User: How can a small helical binder cover a site where exposed leucines and a tryptophan lie among charged side chains? The target is a HAD-IA family hydrolase from Acidimicrobiia.

Target sequence: MNTTHILIDLDGTLSDSEPGITSCLRAALIDEGLPVPPPDVLRQVIGPPFELGLPLIGVPGDRLWAVIDHYRQRYERDGLYDTVAYDGVAEMLDRLAAAGFVLALATAKPEPTAVRVVEHLGFTDRFAALVGASFEPGRRTKGEVIAHALVRLGIEAGPHVVMVGDRSHDVEGARQHGIGTIGVLWGYGSEDELRAAGASVLATHPSDVGDLLTPAGAPTTGTT

Starting minibinder: SEEIKKLLREILDAIKEGLKEKFPGQKRPMDFFDSVQKDLEFAVESGSFRFAATLAYYLYALLD

Predicted starting complex, target first:
């Protein structure tokens, strides 16, 4: 079983997006007259769709869509530029490309916004596809984003595909397609979250991803 | 089992009707419900019942 395609999350995996995201979310909560949770609570909604995360931090359901819309207006204007790649990510992407893997972005961030973030980071040419959420029905969850990424890549799901992500929804979304996940520990999810979701392979640094996927030399078979 | 899947569908249908009442005529909440429902139904089919329960709770939380 050889991996050929790698699906990669954006926020918390390629980029430290917390400053731009939490700043815009804080402003959206203030605009709606809602309480602003501590930074560590705001960090926990980075990754999954805000529709799932915001109610858990106290946003009432009838205020949810207004908060999201205020957030998106601010984020799309300037908040998306308040992000940087994690140390070692550029080298990871270069190593994976040099090894012949086909890379695609798979993010719950709206796709037009995600494209702009990847351009800002300078990574556009490393990806065969940049896939994010759609404002149209049927592409809001990670599982749906992954399904669309497979279509855009022209491949079927299977053991030749791996997901790289920092949150449980990356693991759960990939499992819907029989895709294994390398859980990364430098993002916003905890080791406990990733293990509980079923990520049995964990990476502590971007260089570990290359090590896990590119065994030294020709593959060796079954030595005991 | 098939009995668990039937009960879950009844619960989801009740949540969906509640969302229609709370957000009358709005497409956006219903489209989001449909997306999460797919994930939830797959979680049940694959035996991920804790994840399925979490998704049901998230959908229920929108009714608050």
């Amino acid at each position: 079983m050889n991996t050929t395609h790698i699906l990669i999350d954006l926020d918390g995996t390629l980029s430290d997006s917390e400053p731009g995201i939490t700043s815009c979310l804080r402003a959206a909560l203030i605009d709606e007259g809602l309480p602003v949770p501590p930074p560590d609570v705001l960090r926990q909604v980075i990754g999954p769709p805000f529709e799932l995360g915001l109610p858990l931090i106290g946003v009432p359901g009838d205020r949810l869509w207004a908060v999201i819309d205020h957030y998106r207006q601010r984020y799309e204007r300037d908040g998306l530029y308040d992000t940087v790649a994690y140390d070692g990510v550029a080298e990871m992407l270069d190593r994976l490309a040099a090894a012949g893997f086909v890379l695609a972005l798979a993010t719950a961030k709206p796709e037009p916004t995600a494209v702009r973030v990847v351009e800002h980071l300078g990574f556009t040419d490393r990806f065969a596809a940049l896939v994010g959420a759609s404002f149209e029905p049927g592409r809001r969850t990670k599982g749906e984003v992954i399904a669309h990424a497979l279509v855009r890549l022209g491949i079927e799901a299977g053991p030749h595909v791996v997901m790289v992500g920092d949150r449980s929804h990356d693991v759960e979304g990939a499992r819907q397609h029989g895709i294994g996940t390398i859980g990364v520990l430098w993002g916003y999810g905890s080791e406990d979250e990733l293990r509980a979701a079923g990520a049995s392979v964990l990476a502590t640094h971007p260089s570990d991803v290359g090590d896990l996927l590119t065994p030294a030399g020709a593959p060796t078979t079954g030595t005991t | 089992s098939e009995e668990i899947k039937k009960l879950l569908r009844e619960i989801l249908d009740a949540i969906k009707e509640g969302l229609k009442e709370k957000f009358p005529g709005q497409k956006r909440p219903m489209d989001f419900f449909d997306s999460v429902q797919k994930d939830l139904e797959f979680a049940v089919e694959s035996g991920s019942f804790r994840f399925a329960a979490t998704l049901a709770y998230y959908l229920y939380a929108l009714l608050d």

Reply: It has to bury greasy surface without depriving nearby charges of water or partners. None of these binders has been made or assayed, so all structures and binding effects are predictions. Each trial is compared with the incumbent, the best design so far.

User: What does L62Y do in the binder's third helix?

Reply: It is expected to hurt. Leucine only grazes target E51, P55, G61 and L64, while tyrosine rests against them and hydrogen-bonds to the E51 backbone. Other contacts appear elsewhere, but binder K22 and F23 lose target D62, so the larger ring may shift the binder unfavorably.

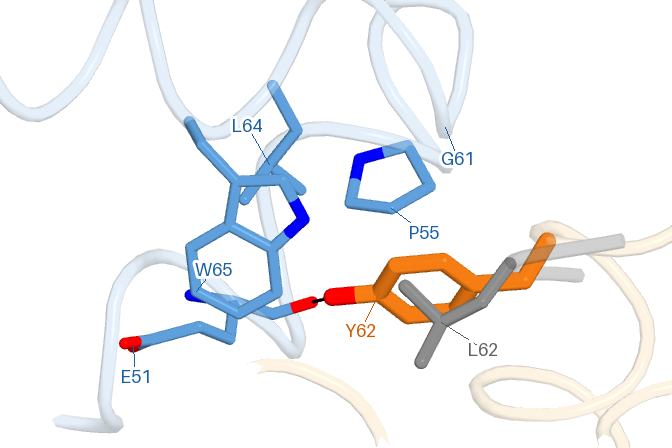
L62Y is shown with the old side chain gray, the new one orange, and target E51, P55, G61, L64 and W65 blue. Throughout, dashed lines are the polar contacts of just the one model drawn; some don't hold up in repeat predictions, and the text doesn't count them.

User: And F32L, in the second helix?

Reply: This change is predicted to be damaging. Leucine keeps phenylalanine's contacts with target E51, L52 and W65 but loses R140. Although binder V36 gains target L52, the smaller side chain probably fills the space less well.

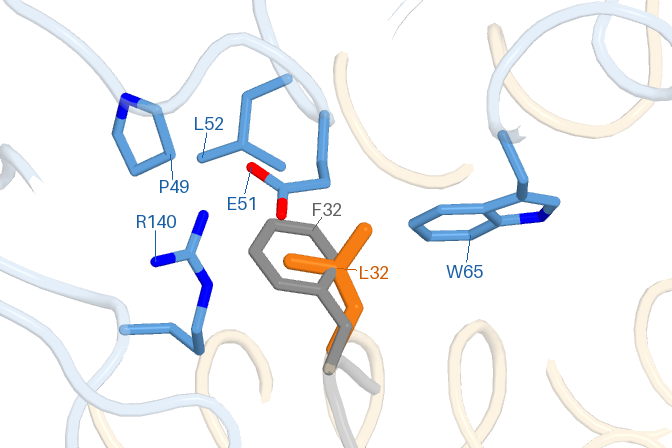
F32L appears among target P49, E51, L52, W65 and R140.

User: What about L59M, in the third helix?

Reply: It is predicted to be tolerated, with no gain, so the incumbent stays. Leucine has no consistent target contact and methionine merely brushes target L52, suggesting that neither contributes much.

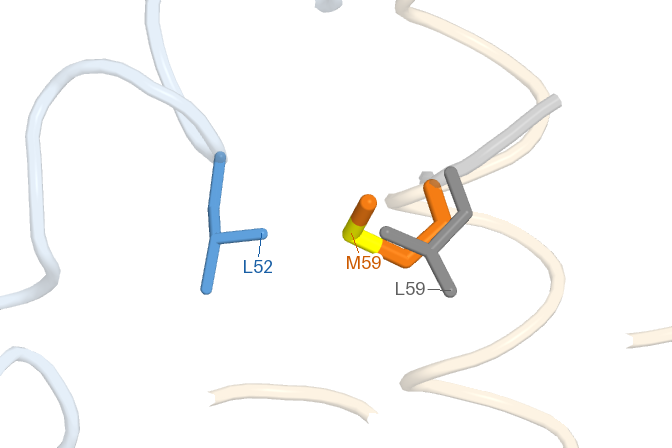
L59M is drawn beside target L52.

User: How does F23R fare, in the loop after the first helix?

Reply: It is expected to hurt badly. Phenylalanine lies against target G61, D62 and W65, and the arginine variant cannot be placed reliably. A flexible, charged chain is probably a poor substitute for a ring covering tryptophan.

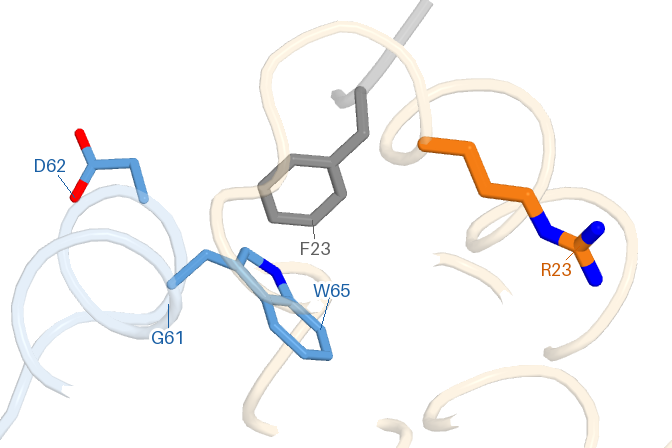
F23R is overlaid on the incumbent's pose near target G61, D62 and W65.

User: What happens with Y58L, in the third helix?

Reply: The prediction is neutral, and the change is not kept. Both side chains contact target L52 and L56, so an aromatic ring seems unnecessary here.

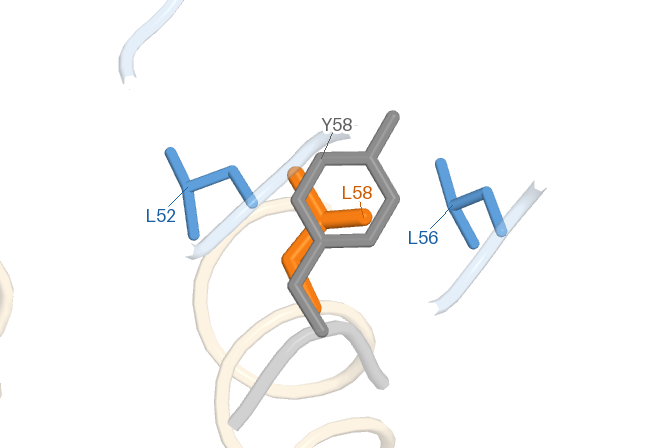
Y58L is shown with target L52 and L56.

User: And K27Y/R28H, early in the second helix?

Reply: Together they are predicted to be very damaging. In the incumbent, K27 skims target P137, while R28 leans on target W65 and forms a salt bridge with D69, despite the target's positive R72 nearby. The variant has no dependable binding arrangement. Shorter, mostly neutral histidine could forfeit the bridge, but the trial does not separate the changes.

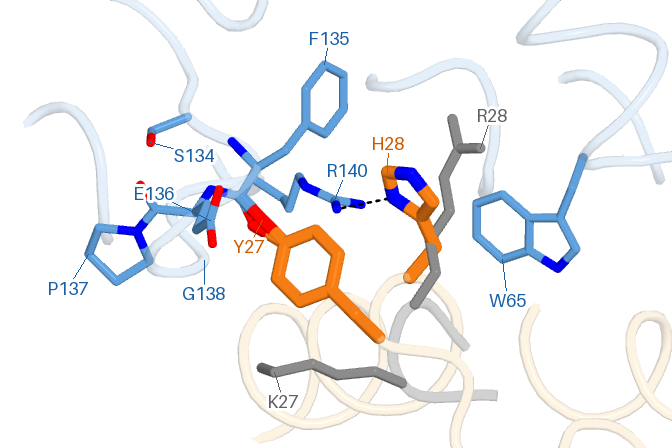
K27Y/R28H appears with target residues including W65, P137 and R140.

User: What does F32A do?

Reply: Alanine is expected to hurt severely. No trustworthy complex emerges, presumably because a methyl group cannot span the space between target L52, W65 and R140 as the ring does.

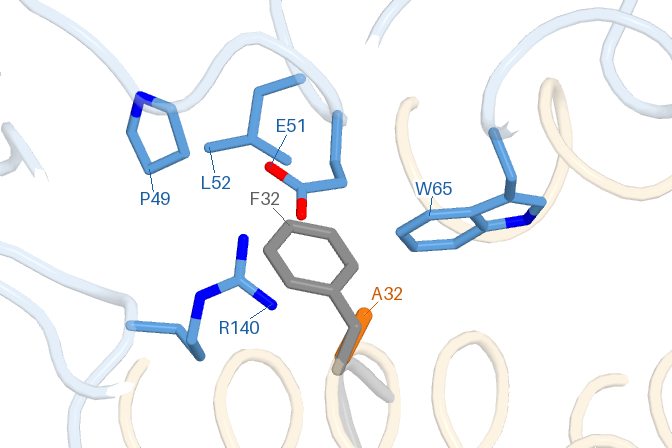
F32A is overlaid on the incumbent's pose among target P49, E51, L52, W65 and R140.

User: And F32N?

Reply: This is also predicted to be highly damaging, leaving the binder's placement uncertain. A small polar amide likely offers too little nonpolar surface to target L52 and W65, and is costly to remove from water.

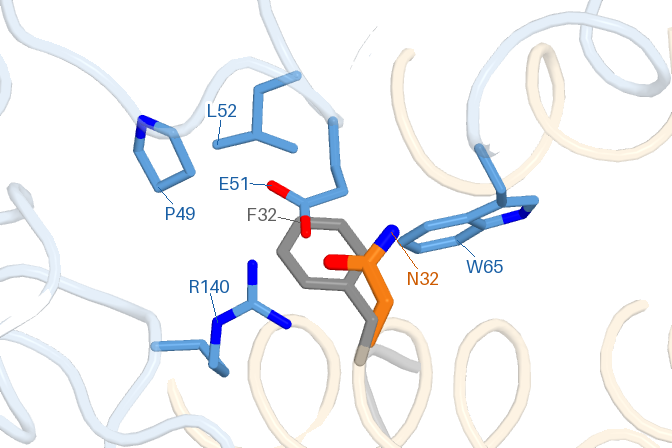
F32N is superimposed on the incumbent's pose near target L52, W65 and R140.

User: How about L62V?

Reply: Valine is predicted to be tolerated but is not carried forward. It trades leucine's scattered, light contacts for a firmer one with target L64, apparently an even exchange.

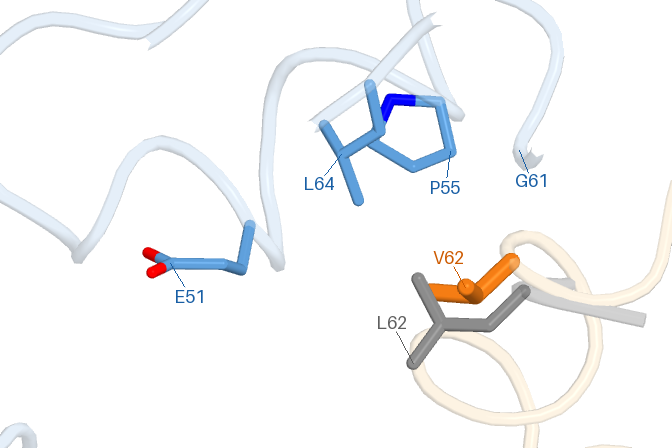
L62V is drawn with target E51, P55, G61 and L64.

User: What follows from D39H, in the second helix?

Reply: It is expected to hurt greatly. Aspartate hydrogen-bonds to target T141 and sits against Q176, whereas the histidine variant has no reliable placement. A compact hydrogen-bond acceptor probably suits this polar patch better than a bulky ring.

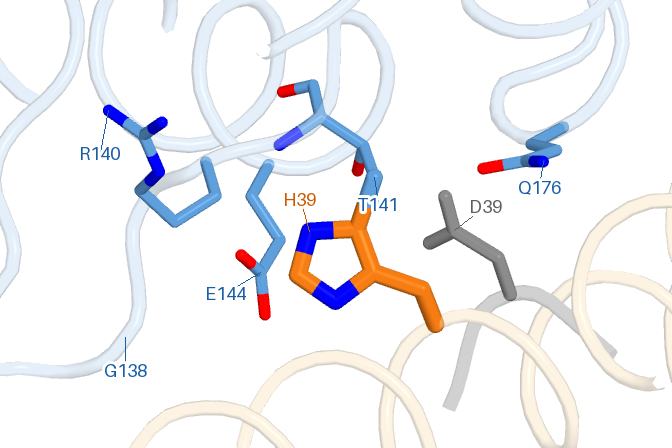
D39H appears near target R140, T141, E144 and Q176.

User: And R28N/F42K, both in that helix?

Reply: The pair is predicted to be severely damaging, and the bound arrangement is unresolved. It removes both the arginine that engages target W65 and D69 and the phenylalanine lying against target Q176. Either loss, or both, could be responsible.

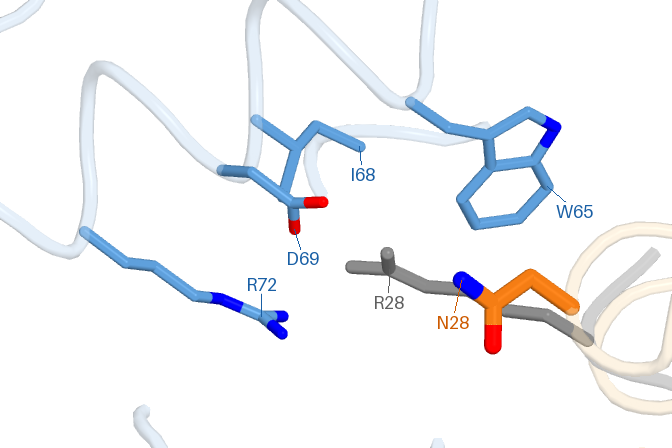
R28N is overlaid on the incumbent's pose beside target W65, I68, D69 and R72.

User: What about R28P/S35K, also in the second helix?

Reply: This trial is expected to hurt a great deal, with no convincing fit to the target. Proline cannot reproduce arginine's salt bridge. Binder S35 hydrogen-bonds to target E144 and nestles against R140, where lysine might bring crowding and repulsion. Their separate effects are unknown.

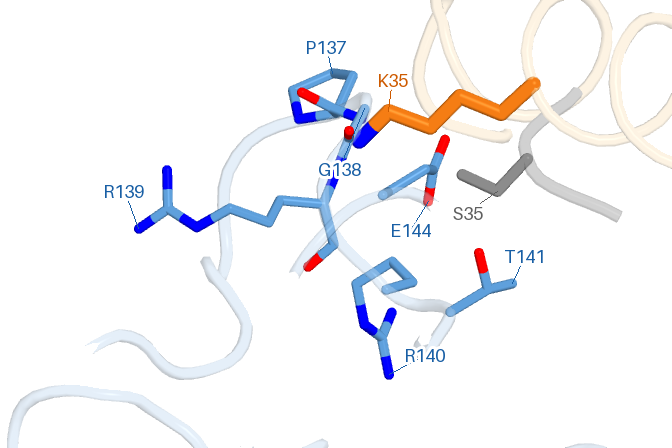
S35K is superimposed on the incumbent's pose near target R139, R140, T141 and E144.

User: How does S48N/Y58Q fare?

Reply: It is predicted to be strongly advantageous and becomes the incumbent. In the loop before the third helix, serine only grazes target R175, while asparagine hydrogen-bonds to target E172. Binder Q58 keeps tyrosine's contact with target L52 but gives up L56. The new hydrogen bond is a plausible reason for the gain, though neither change is tried alone.

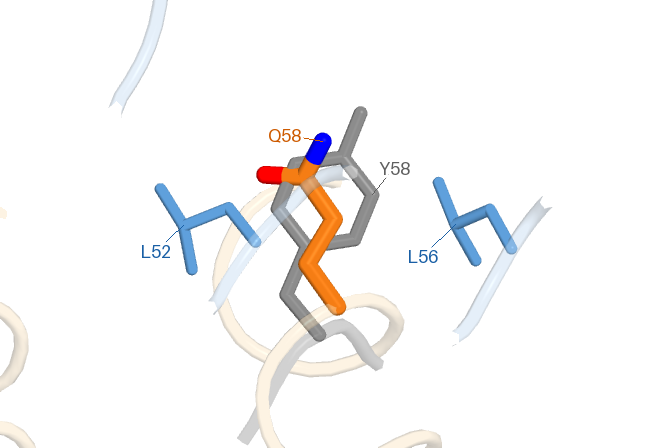
Y58Q is shown beside target L52 and L56.

User: What does D64F do at the binder's C-terminus?

Reply: It is expected to help, and it joins the incumbent. Both side chains only brush target P60 and G61, so the contacts do not explain the gain.

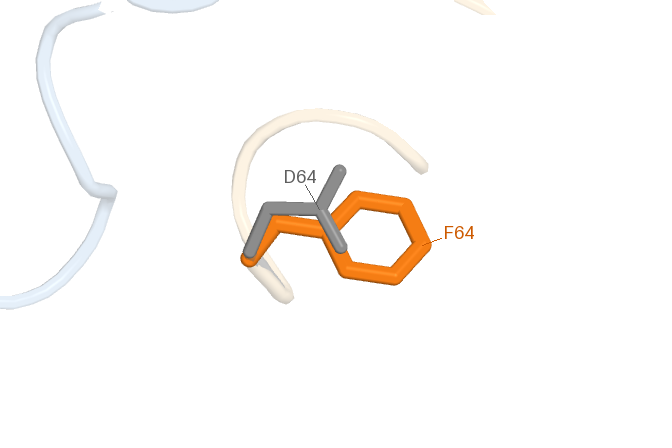
D64F is shown with no target residue close enough to draw.

User: And V36S, in the second helix?

Reply: Serine is predicted to be very damaging. Valine lightly touches target L52 and T141, and serine retains only L52. Binder F32 also loses target R140, and binder D39 loses its hydrogen bond to T141. New contacts from binder F42 and R50 apparently fail to compensate. Valine may matter by holding its neighbors in position.

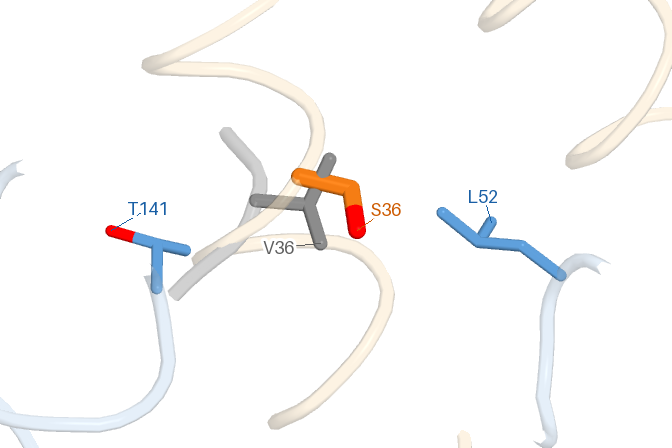
V36S appears with target L52 and T141.

User: What about F32K?

Reply: It is expected to hurt badly. In this incumbent the ring meets target P49, E51, L52 and R140, and with lysine the binder cannot be positioned with confidence. Although lysine could in principle pair with E51, every replacement tried suggests a need for broad nonpolar surface.

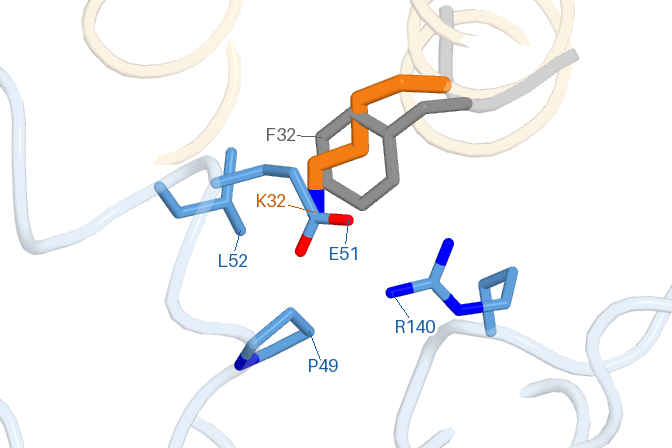
F32K is overlaid on the incumbent's pose among target P49, E51, L52 and R140.

User: And L62I?

Reply: Isoleucine is predicted to be advantageous and is kept. Leucine's glancing contacts give way to closer packing against target L64 and W65. Shape is the likely reason: isoleucine branches like valine but reaches farther, without tyrosine's bulk.

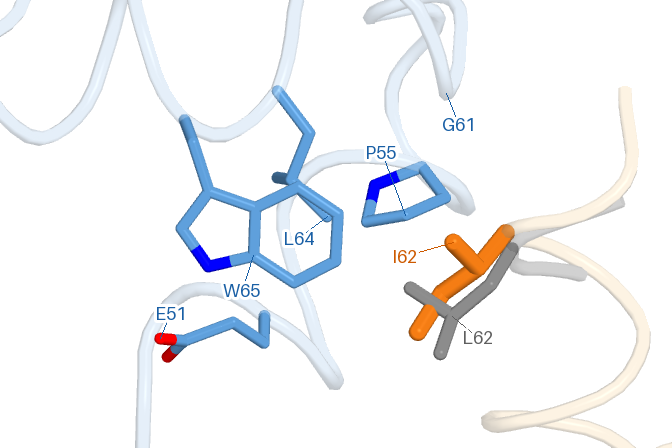
L62I is drawn with target E51, P55, G61, L64 and W65.

User: Which design is best overall?

Reply: The one carrying S48N/Y58Q/L62I/D64F. It is predicted to bind far better than the start, with a confidently modelled interface.

Final sequence: SEEIKKLLREILDAIKEGLKEKFPGQKRPMDFFDSVQKDLEFAVESGNFRFAATLAYQLYAILF

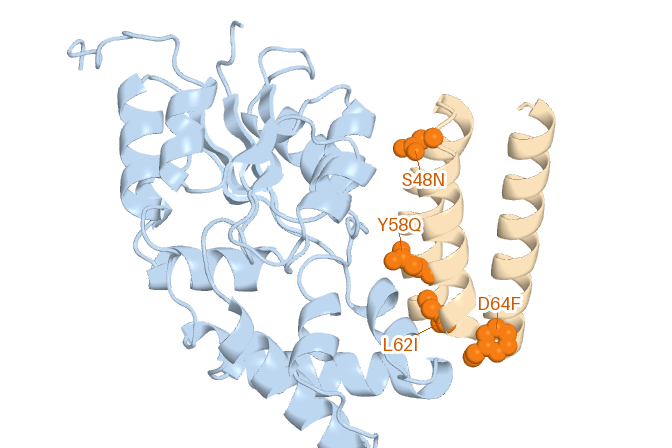
The whole complex shows the target in pale blue and the binder in pale orange, with the S48N/Y58Q/L62I/D64F side chains as orange spheres.

User: What does this target want from a binder?

Reply: The predictions favor well-fitted nonpolar side chains over target L52, L64 and W65: phenylalanine at binder positions 23 and 32, isoleucine at 62, and a supporting valine at 36. On the polar side, they favor binder D39 as a compact acceptor for target T141. They also support keeping binder R28 for target D69, S35 for target E144 and F42 for target Q176, though only paired changes probe these.

Binder N48, which reaches target E172, and Q58 are favored as a pair, and F64 is favored for unclear reasons. The predictions argue against charge at binder position 23, smaller or polar residues at 32, serine at 36, histidine at 39 and a bulky ring at 62.